The starting design was an 84-residue minibinder set against a bacterial RidA family protein, with its fourth strand paired edge to edge with a target strand and its helix lying alongside.

Target sequence: MKIGYLFVAGLLIGSIGCSNKSGNAYVQDYDGERTYVNPSSASEAEGAPFSGAVEVGNTVYLSGMIGRNSDGQIPDTAEEEARLVLDQAKAALEELGMTMDDLVSVQVFCSDVAHYDAFNSVYRTYFKDIFPSRAFIGSGALLFDARFEVQSVAMRR

Starting binder sequence: SYFEKEFEYLNENAAILIVRLKGDDGELLAEATATITLNSKGLSRTVVLVDQISDKGNFTYKEVKEIIKEVKEKFEEEREKARQ

Predicted complex (target, then binder):
């Protein structure tokens, strides 16, 4: 059995400009208009069927993220899970030379809307200025038994 | 740390820029290989492969974007020289 069916968002973050970890990266740019970060080709049998990020002009589309710890496990509490997923988004933006305050759109998919207050209590602490637009959506079961998956769009200033 | 660069103009439709990130002692830390190609419509495509050799350093995304810009500029410059 391969661990490869359990992708961690760190596939994006550990690949470019990060720290002491070994990492390879793959970037495709089309005439300065569109840049794919860690893309997978449809012809690859085993690659993830998505790119880590896509930059179009000054806008960056981040793939969905889930809050797994370094062991690949979902934390025991909704608050710790919210911190993990938001830390991933923050780290991805920092890798791209941006901050959480550059977010313009956030979609939060949740397994149970009862987690709304727990998520918000953590979420509010990640922004220094104006909150981006947002949806918080009860989705049903998420992969890996996650409580939250966050997909976001940022825009360079 | 510092960068060492090697540029190769292949033909009117392609070029390569290799950028090596070296530690102060000359150790190779990472290598970025940028290949630019033109399609039949004259639009460029640049592929950058980053190979991290040592856990002591790597390229940042900003540096990769600068490499993409540099290979395109050098390619256009050499392409212009090759025209009569």

All structures and outcomes described here were computed rather than measured.

Backbone hydrogen bonds joined binder Ser44, Thr46, Val48 and Val50 to target Asp31, Asp29, Val27 and Ala25, respectively. This residue-by-residue alignment is called the register. Binder Val47 and Leu49 rested against target Tyr26, and binder Arg45 hydrogen-bonded to target Gln28 and Tyr30. From the binder's helix, Tyr61 and Lys65 reached target Glu55, while Lys72 formed a salt bridge with target Asp31.

## Trial 1: Gln52Phe, Asp55Asn, Lys56Ile, Lys65Tyr

The variant with Gln52Phe, Asp55Asn, Lys56Ile and Lys65Tyr was predicted to bind far worse than the starting design. Binder Gln52 had hydrogen-bonded to target Gly23 and Asn24, and binder Lys65 to target Thr35, besides pairing with target Glu55. The other two positions had no steady target contact. The variant could not be placed reliably, so blaming the loss of those polar side chains is only an inference.

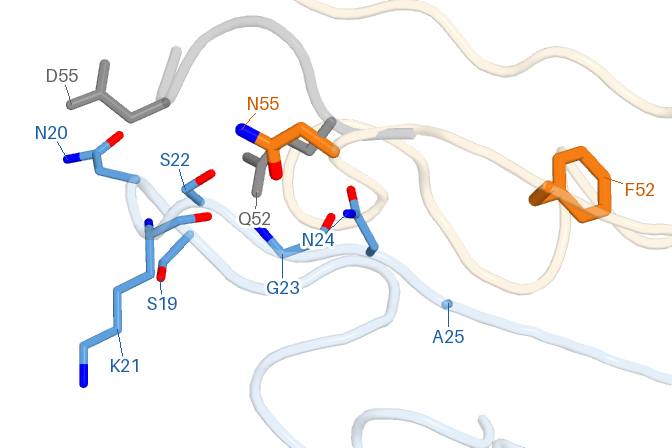
Gln52Phe and Asp55Asn laid onto the earlier pose near target Ser22, Gly23 and Asn24, with old side chains gray, new ones orange and target residues blue. The close-ups each come from a single predicted structure, whose polar contacts are dashed; the text counts only contacts that most of the models share.

## Trial 2: Leu43Gly

Consider Leu43Gly, which greatly improved predicted binding and became the running best. Binder residue 43 only grazed target Asp31 before and after, and the salt bridge from binder Lys72 to that aspartate disappeared, so the contacts did not explain the gain. Glycine permits backbone angles that leucine cannot adopt, which may have eased this end of the strand.

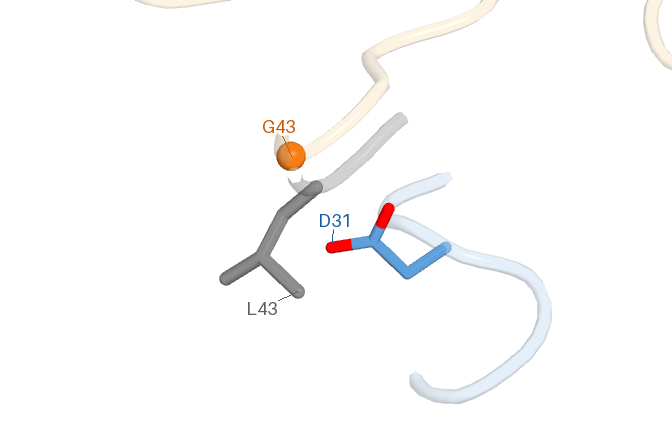
Leu43Gly beside target Asp31.

## Trial 3: Leu49Glu

The binder with Leu49Glu was expected to bind less tightly than the running best. Leucine had rested against target Tyr26; glutamate still did, and added a hydrogen bond to it. A charged group pays to shed its surrounding water, and in this pose the new bond may not have covered the cost.

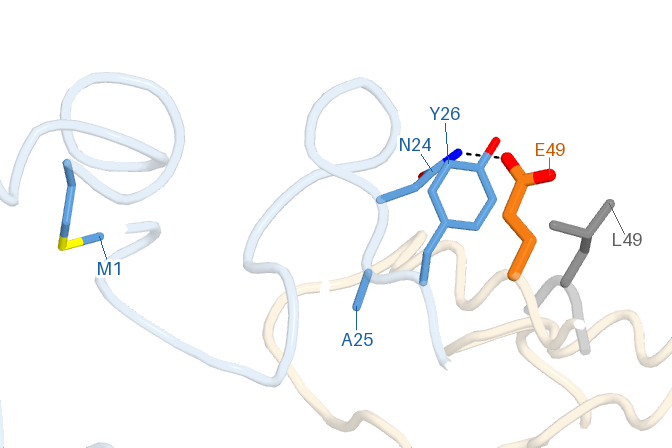
Leu49Glu with target Asn24, Ala25 and Tyr26.

## Trial 4: Val50Ser

Introduced into the running best, Val50Ser produced a large loss in predicted binding. Binder Val50 had paired with target Ala25 through the backbone, and the variant had no dependable pose. Serine has the same backbone groups but is less hydrophobic and less inclined to form a strand, suggesting that the side chain helped hold the pairing in place.

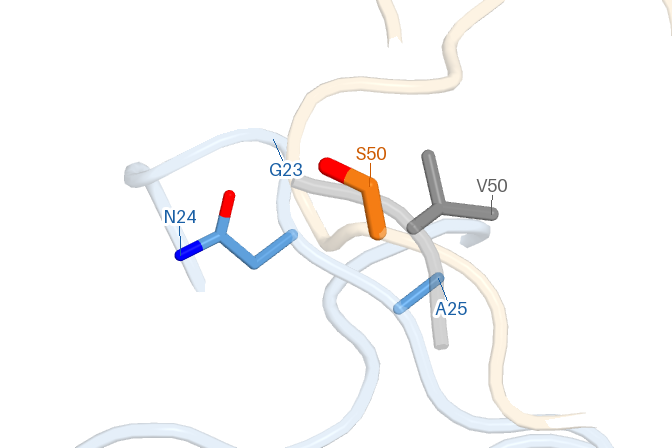
Val50Ser laid onto the earlier pose near target Gly23, Asn24 and Ala25.

## Trial 5: Arg45Leu

Compared with the running best, the binder carrying Arg45Leu showed a loss of modelled affinity. Arginine had hydrogen-bonded to target Gln28 and Tyr30, which a leucine side chain cannot do. Leucine settled against target Val27 as the pose shifted: binder Thr46 exchanged target Asp29 for Gln28 as its backbone partner, and binder Ser44 lost its backbone bonds to target Asp31. Arginine's long, polar reach probably suited this stretch better.

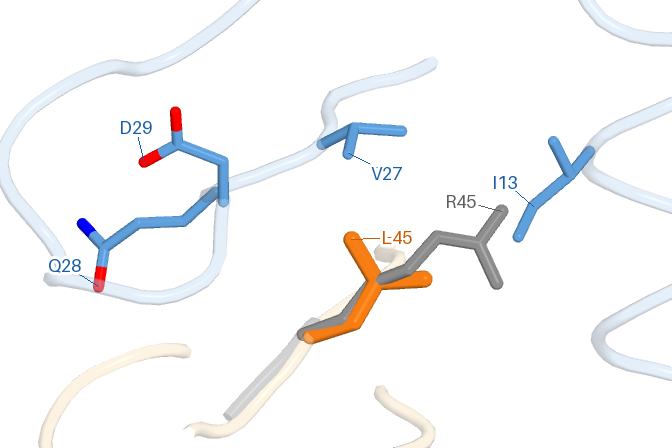
Arg45Leu near target Val27, Gln28 and Asp29, with the old binder laid onto the new pose.

## Trial 6: Val47Gly, Leu49Arg, Gln52Pro, Ile68Lys

For the binder carrying Val47Gly, Leu49Arg, Gln52Pro and Ile68Lys, predicted association was strongly disfavored relative to the running best. Binder Val47 and Leu49 had covered target Tyr26, binder Gln52 had bonded through its backbone to target Asn24, and binder Ile68 had leaned on target Asp29. No convincing placement emerged. Glycine and proline both tend to destabilize strands, although the new charges could also have contributed.

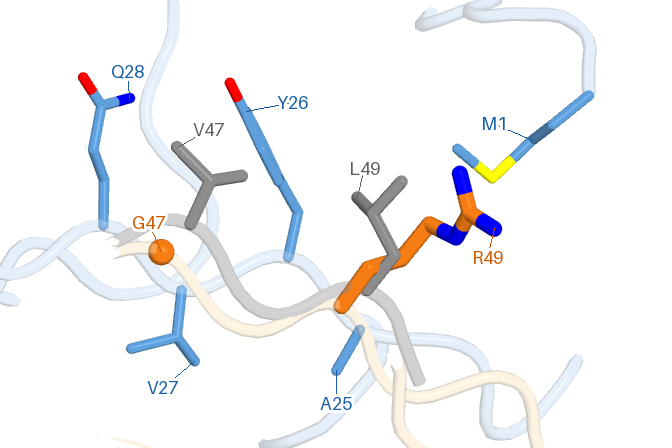
Leu49Arg and Val47Gly laid onto the earlier pose near target Tyr26, Val27 and Gln28.

## Trial 7: Arg45Ile, Thr46Tyr, Gln52Thr, Tyr61Asn

The variant with Arg45Ile, Thr46Tyr, Gln52Thr and Tyr61Asn was predicted to bind far worse than the running best. Binder Tyr61 had nestled against target Leu12, Thr35, Val37 and Leu96 while hydrogen-bonding to target Glu55. Asparagine is probably too small to do both jobs. However, three contacting strand residues changed too, and the pose was uncertain, so the cause could not be isolated.

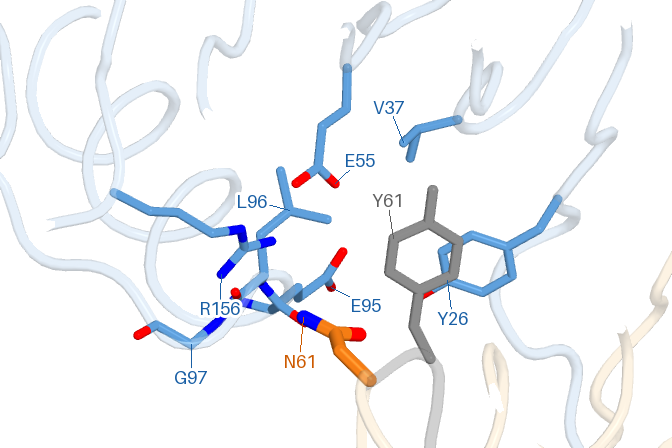
Tyr61Asn with target Val37, Glu55 and Leu96.

## Trial 8: Ser44Arg

Consider Ser44Arg, which worsened predicted binding relative to the running best. Serine had held target Asp31 through both backbone and side chain. Arginine might seem a natural partner for aspartate, but the binder took a different pose, in which Arg44 lay against target Tyr30 and paired with its backbone. A nearby opposite charge did not guarantee a salt bridge.

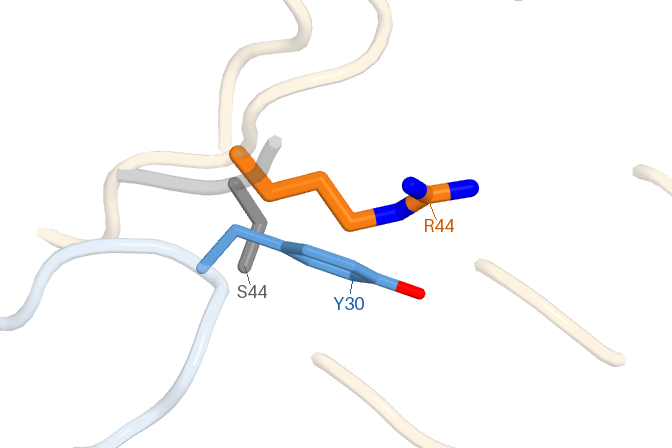
Ser44Arg beside target Tyr30, with the old binder laid onto the new pose.

## Trial 9: Ser44Glu, Leu49Pro, Asp51Phe, Gln52Asp

The binder with Ser44Glu, Leu49Pro, Asp51Phe and Gln52Asp was expected to bind far less tightly than the running best. The old residues had met target Asp31, Tyr26, Asn24 and Gly23, and the variant found no reliable pose. Glutamate may have repelled target Asp31, and proline, which lacks a backbone amide hydrogen, may have disrupted the binder's sheet. Neither was tested alone.

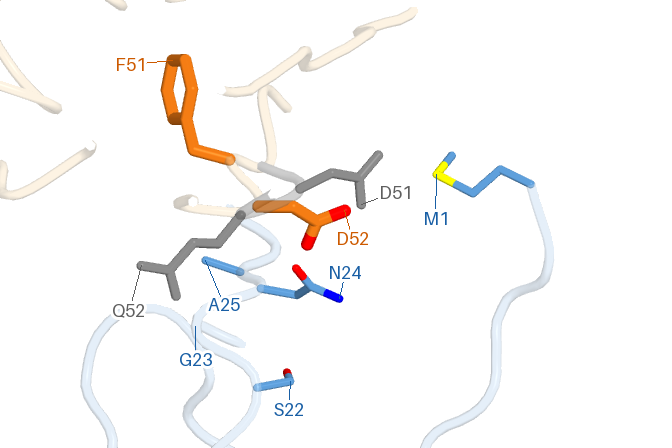
Gln52Asp and Asp51Phe laid onto the earlier pose near target Ser22, Gly23 and Asn24.

## Trial 10: Arg45Gln, Thr46Ser, Asp51Ile, Phe59Met

Introduced into the running best, Arg45Gln, Thr46Ser, Asp51Ile and Phe59Met produced a large loss in computed binding. Binder Asp51 and Phe59 had only brushed the target, whereas Arg45 and Thr46 had bonded to target Gln28, Asp29 and Tyr30. Losing arginine's reach and threonine's preference for strands is a plausible explanation, but there was no trustworthy pose to check it against.

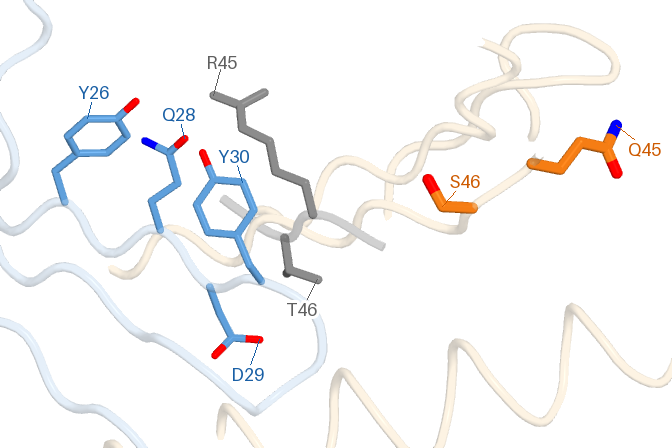
Arg45Gln and Thr46Ser laid onto the earlier pose near target Gln28, Asp29 and Tyr30.

## Trial 11: Leu29Tyr, Ser44Ala, Leu49Arg, Asp51Glu

Compared with the running best, the binder carrying Leu29Tyr, Ser44Ala, Leu49Arg and Asp51Glu showed about the same predicted affinity and was not kept. None of the new residues made more than glancing contact, so the bonds from binder position 44 to target Asp31 were gone. In the shifted pose, binder Arg45 traded its hydrogen bonds for contact with target Val27 and a salt bridge with target Asp29, while binder Asn39 met target Tyr30. Gains and losses apparently balanced.

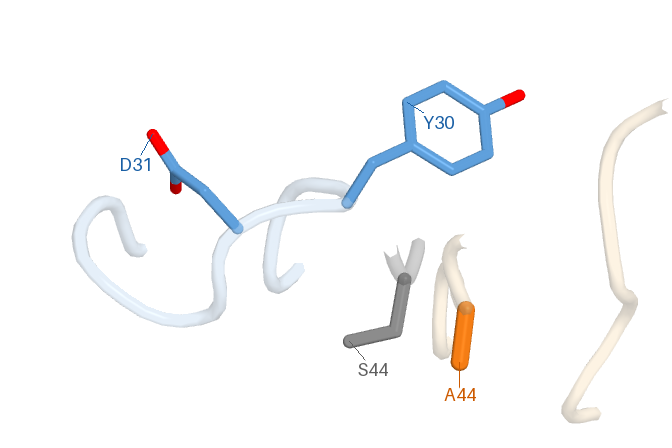
Ser44Ala with target Tyr30 and Asp31.

## Trial 12: Val64Lys

For the binder carrying Val64Lys, modelled association was disfavored relative to the running best. Valine, on the helix, had made a hydrophobic contact with target Val27. In a different pose, lysine lay against target Tyr26 and hydrogen-bonded to it. A compact, nonpolar side chain probably fitted better between the helix and the target strand.

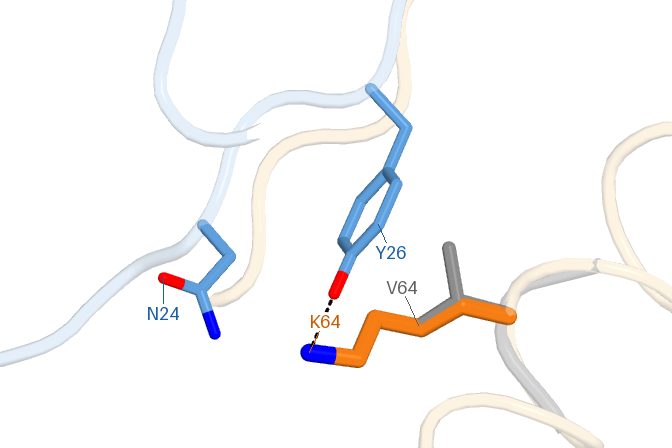
Val64Lys near target Asn24 and Tyr26, with the old binder laid onto the new pose.

## Trial 13: Thr37Glu, Ser44Val, Val47Met, Leu49Glu

The variant with Thr37Glu, Ser44Val, Val47Met and Leu49Glu was predicted to bind far better, and all four changes joined Leu43Gly in the running best. The pose was different. On the binder's third strand, where Thr37 had made no steady contact, Glu37 lay against target Tyr30 and hydrogen-bonded to it. Binder Met47 reached the hydrophobic target residues Leu12 and Val27, whereas valine had touched target Tyr26 and Gln28.

Binder Val44 and Glu49 now only skimmed the target. Leu49Glu had been unfavorable alone, but here it no longer sat against target Tyr26, which may have removed the penalty. This trial could not assign the gain to any one change.

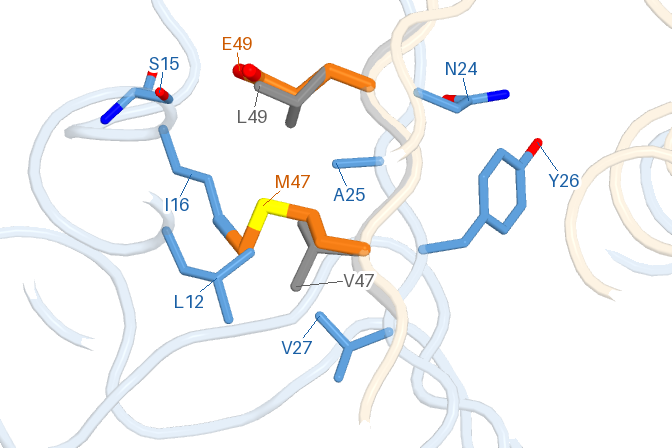
Val47Met and Leu49Glu near target Leu12, Ala25 and Val27, with the old binder laid onto the new pose.

## Trial 14: Glu37Thr, Gly43Leu, Glu49Leu, Ile68Met

Consider Glu37Thr, Gly43Leu, Glu49Leu and Ile68Met, which together worsened predicted binding relative to the new running best. As the pose shifted, binder Leu43 and Val44 engaged target Tyr30, binder Leu49 met target Ala25, and binder Met68 spread across target Tyr26 to Gln28. Yet binder positions 37, 39 and 45 all lost their hold on target Tyr30. That cluster may have been worth more than the added contacts.

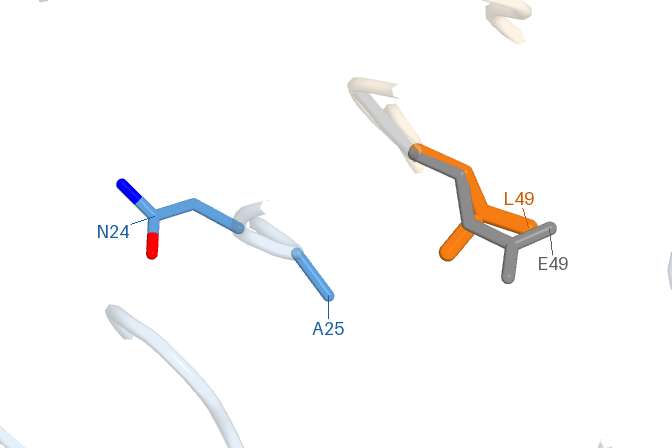
Glu49Leu near target Asn24 and Ala25, with the old binder laid onto the new pose.

## Trial 15: Leu10Tyr, Ile36Trp, Glu37Ile, Lys65Asn

The binder with Leu10Tyr, Ile36Trp, Glu37Ile and Lys65Asn was expected to bind far less tightly than the running best. The pose shifted, and the cluster around target Tyr30 again came apart. The binder's helix lost both the salt bridge from Lys65 to target Glu55 and the hydrogen bond from Lys72 to target Gln28. The two new aromatic residues had no steady target contact, so any effect of theirs was probably indirect.

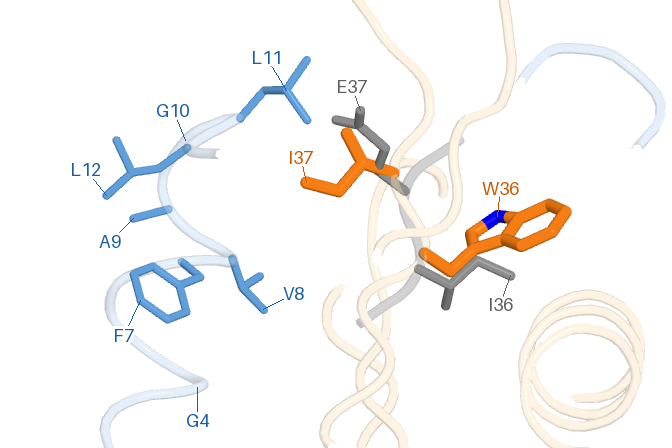
Glu37Ile and Ile36Trp with target Phe7, Val8 and Leu12.

## Trial 16: Lys5Glu, Thr35Lys, Thr46Val, Glu49Lys

Introduced into the running best, Lys5Glu, Thr35Lys, Thr46Val and Glu49Lys produced essentially no net change in predicted binding and were not carried forward. Despite a shift in pose, binder Val46 kept threonine's backbone bond to target Gln28, consistent with their similar shapes. Binder Glu5 gained contact with target Ile3, while binder Lys35 and Lys49 hardly reached the target, which may explain why their charges were tolerated.

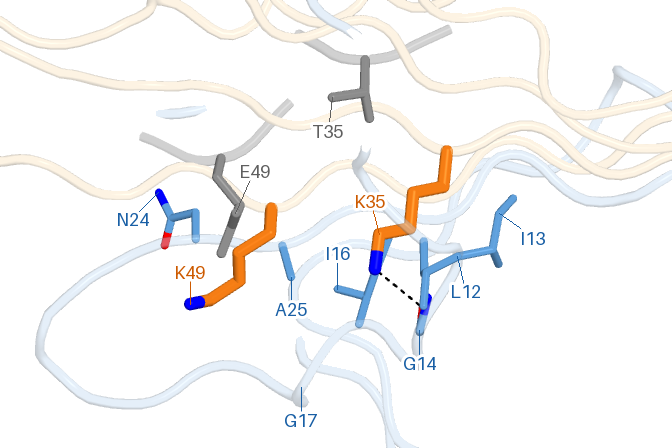
Glu49Lys and Thr35Lys with target Leu12, Asn24 and Ala25.

## Trial 17: Glu37Ile

Compared with the running best, the binder carrying Glu37Ile showed a loss of computed affinity. Isoleucine could not replace glutamate's hydrogen bond to target Tyr30 and scarcely touched that residue. The pose shifted, and binder Arg45 no longer rested on target Asp29. This isolated change supported a contribution from Glu37, probably through its length and polar tip, and suggested that the other changes in trial 15 had deepened that loss.

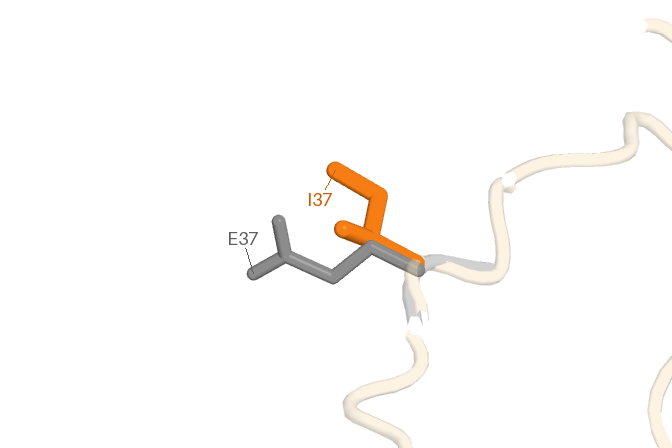
Glu37Ile with the old binder laid onto the new pose and no target residue close enough to be drawn.

## Trial 18: Asn13Asp, Val44Tyr, Thr46Ile, Glu49Lys

For the binder carrying Asn13Asp, Val44Tyr, Thr46Ile and Glu49Lys, predicted association was on par with the running best, which was retained. Binder Asp13 made no steady contact, Tyr44 and Lys49 stayed peripheral, and Ile46 preserved the backbone bond to target Gln28. The shifted pose cost binder Arg45 its packing against target Asp29, and binder Lys65 and Lys72 their bonds to target Glu55 and Gln28. Those contacts therefore seemed dispensable in this setting.

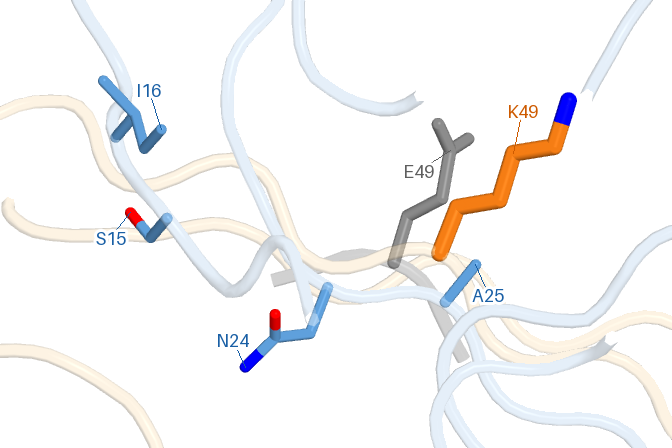
Glu49Lys with target Ser15, Ile16, Asn24 and Ala25.

## What the predictions favored

The best design came from trial 13. It carried Thr37Glu, Leu43Gly, Ser44Val, Val47Met and Leu49Glu, had a confidently modelled interface, and was predicted to bind far better than the starting design.

Final binder sequence: SYFEKEFEYLNENAAILIVRLKGDDGELLAEATATIELNSKGGVRTMVEVDQISDKGNFTYKEVKEIIKEVKEKFEEEREKARQ

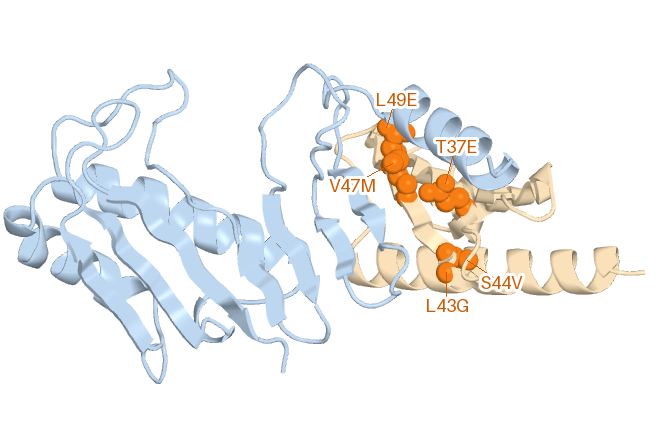
The whole final complex, with the target pale blue, the binder pale orange and side chains that differ from the start as orange spheres.

The predictions favored an intact binder edge strand, with Thr46, Val48, Val50 and Gln52 paired to the backbone of target Gln28, Tyr26, Asn24 and Ser22, a register two residues from the original. Strand-forming side chains suited it: threonine, valine or isoleucine at 46, and valine at 50. Glycine was preferred to leucine at 43, for reasons the contacts left unclear.

Around that strand, the favored binder enclosed target Tyr30 with a long hydrogen-bonding residue, Glu37, together with Asn39 and Arg45, the last also pairing with target Asp29. Hydrophobic Met47 met target Leu12 and Val27, although it was never tested alone. On the binder's helix, aromatic Tyr61 and compact Val64 covered target Tyr26, and Tyr61 also hydrogen-bonded to target Glu55. Binder positions 44 and 49 tolerated variety once the pose left them at the margin.

The predictions argued against isoleucine at binder position 37, leucine at 45, serine at 50 and lysine at 64, the last three tested only before the register moved. Less certainly, since they came with other changes, proline or glycine within the paired stretch also looked best avoided.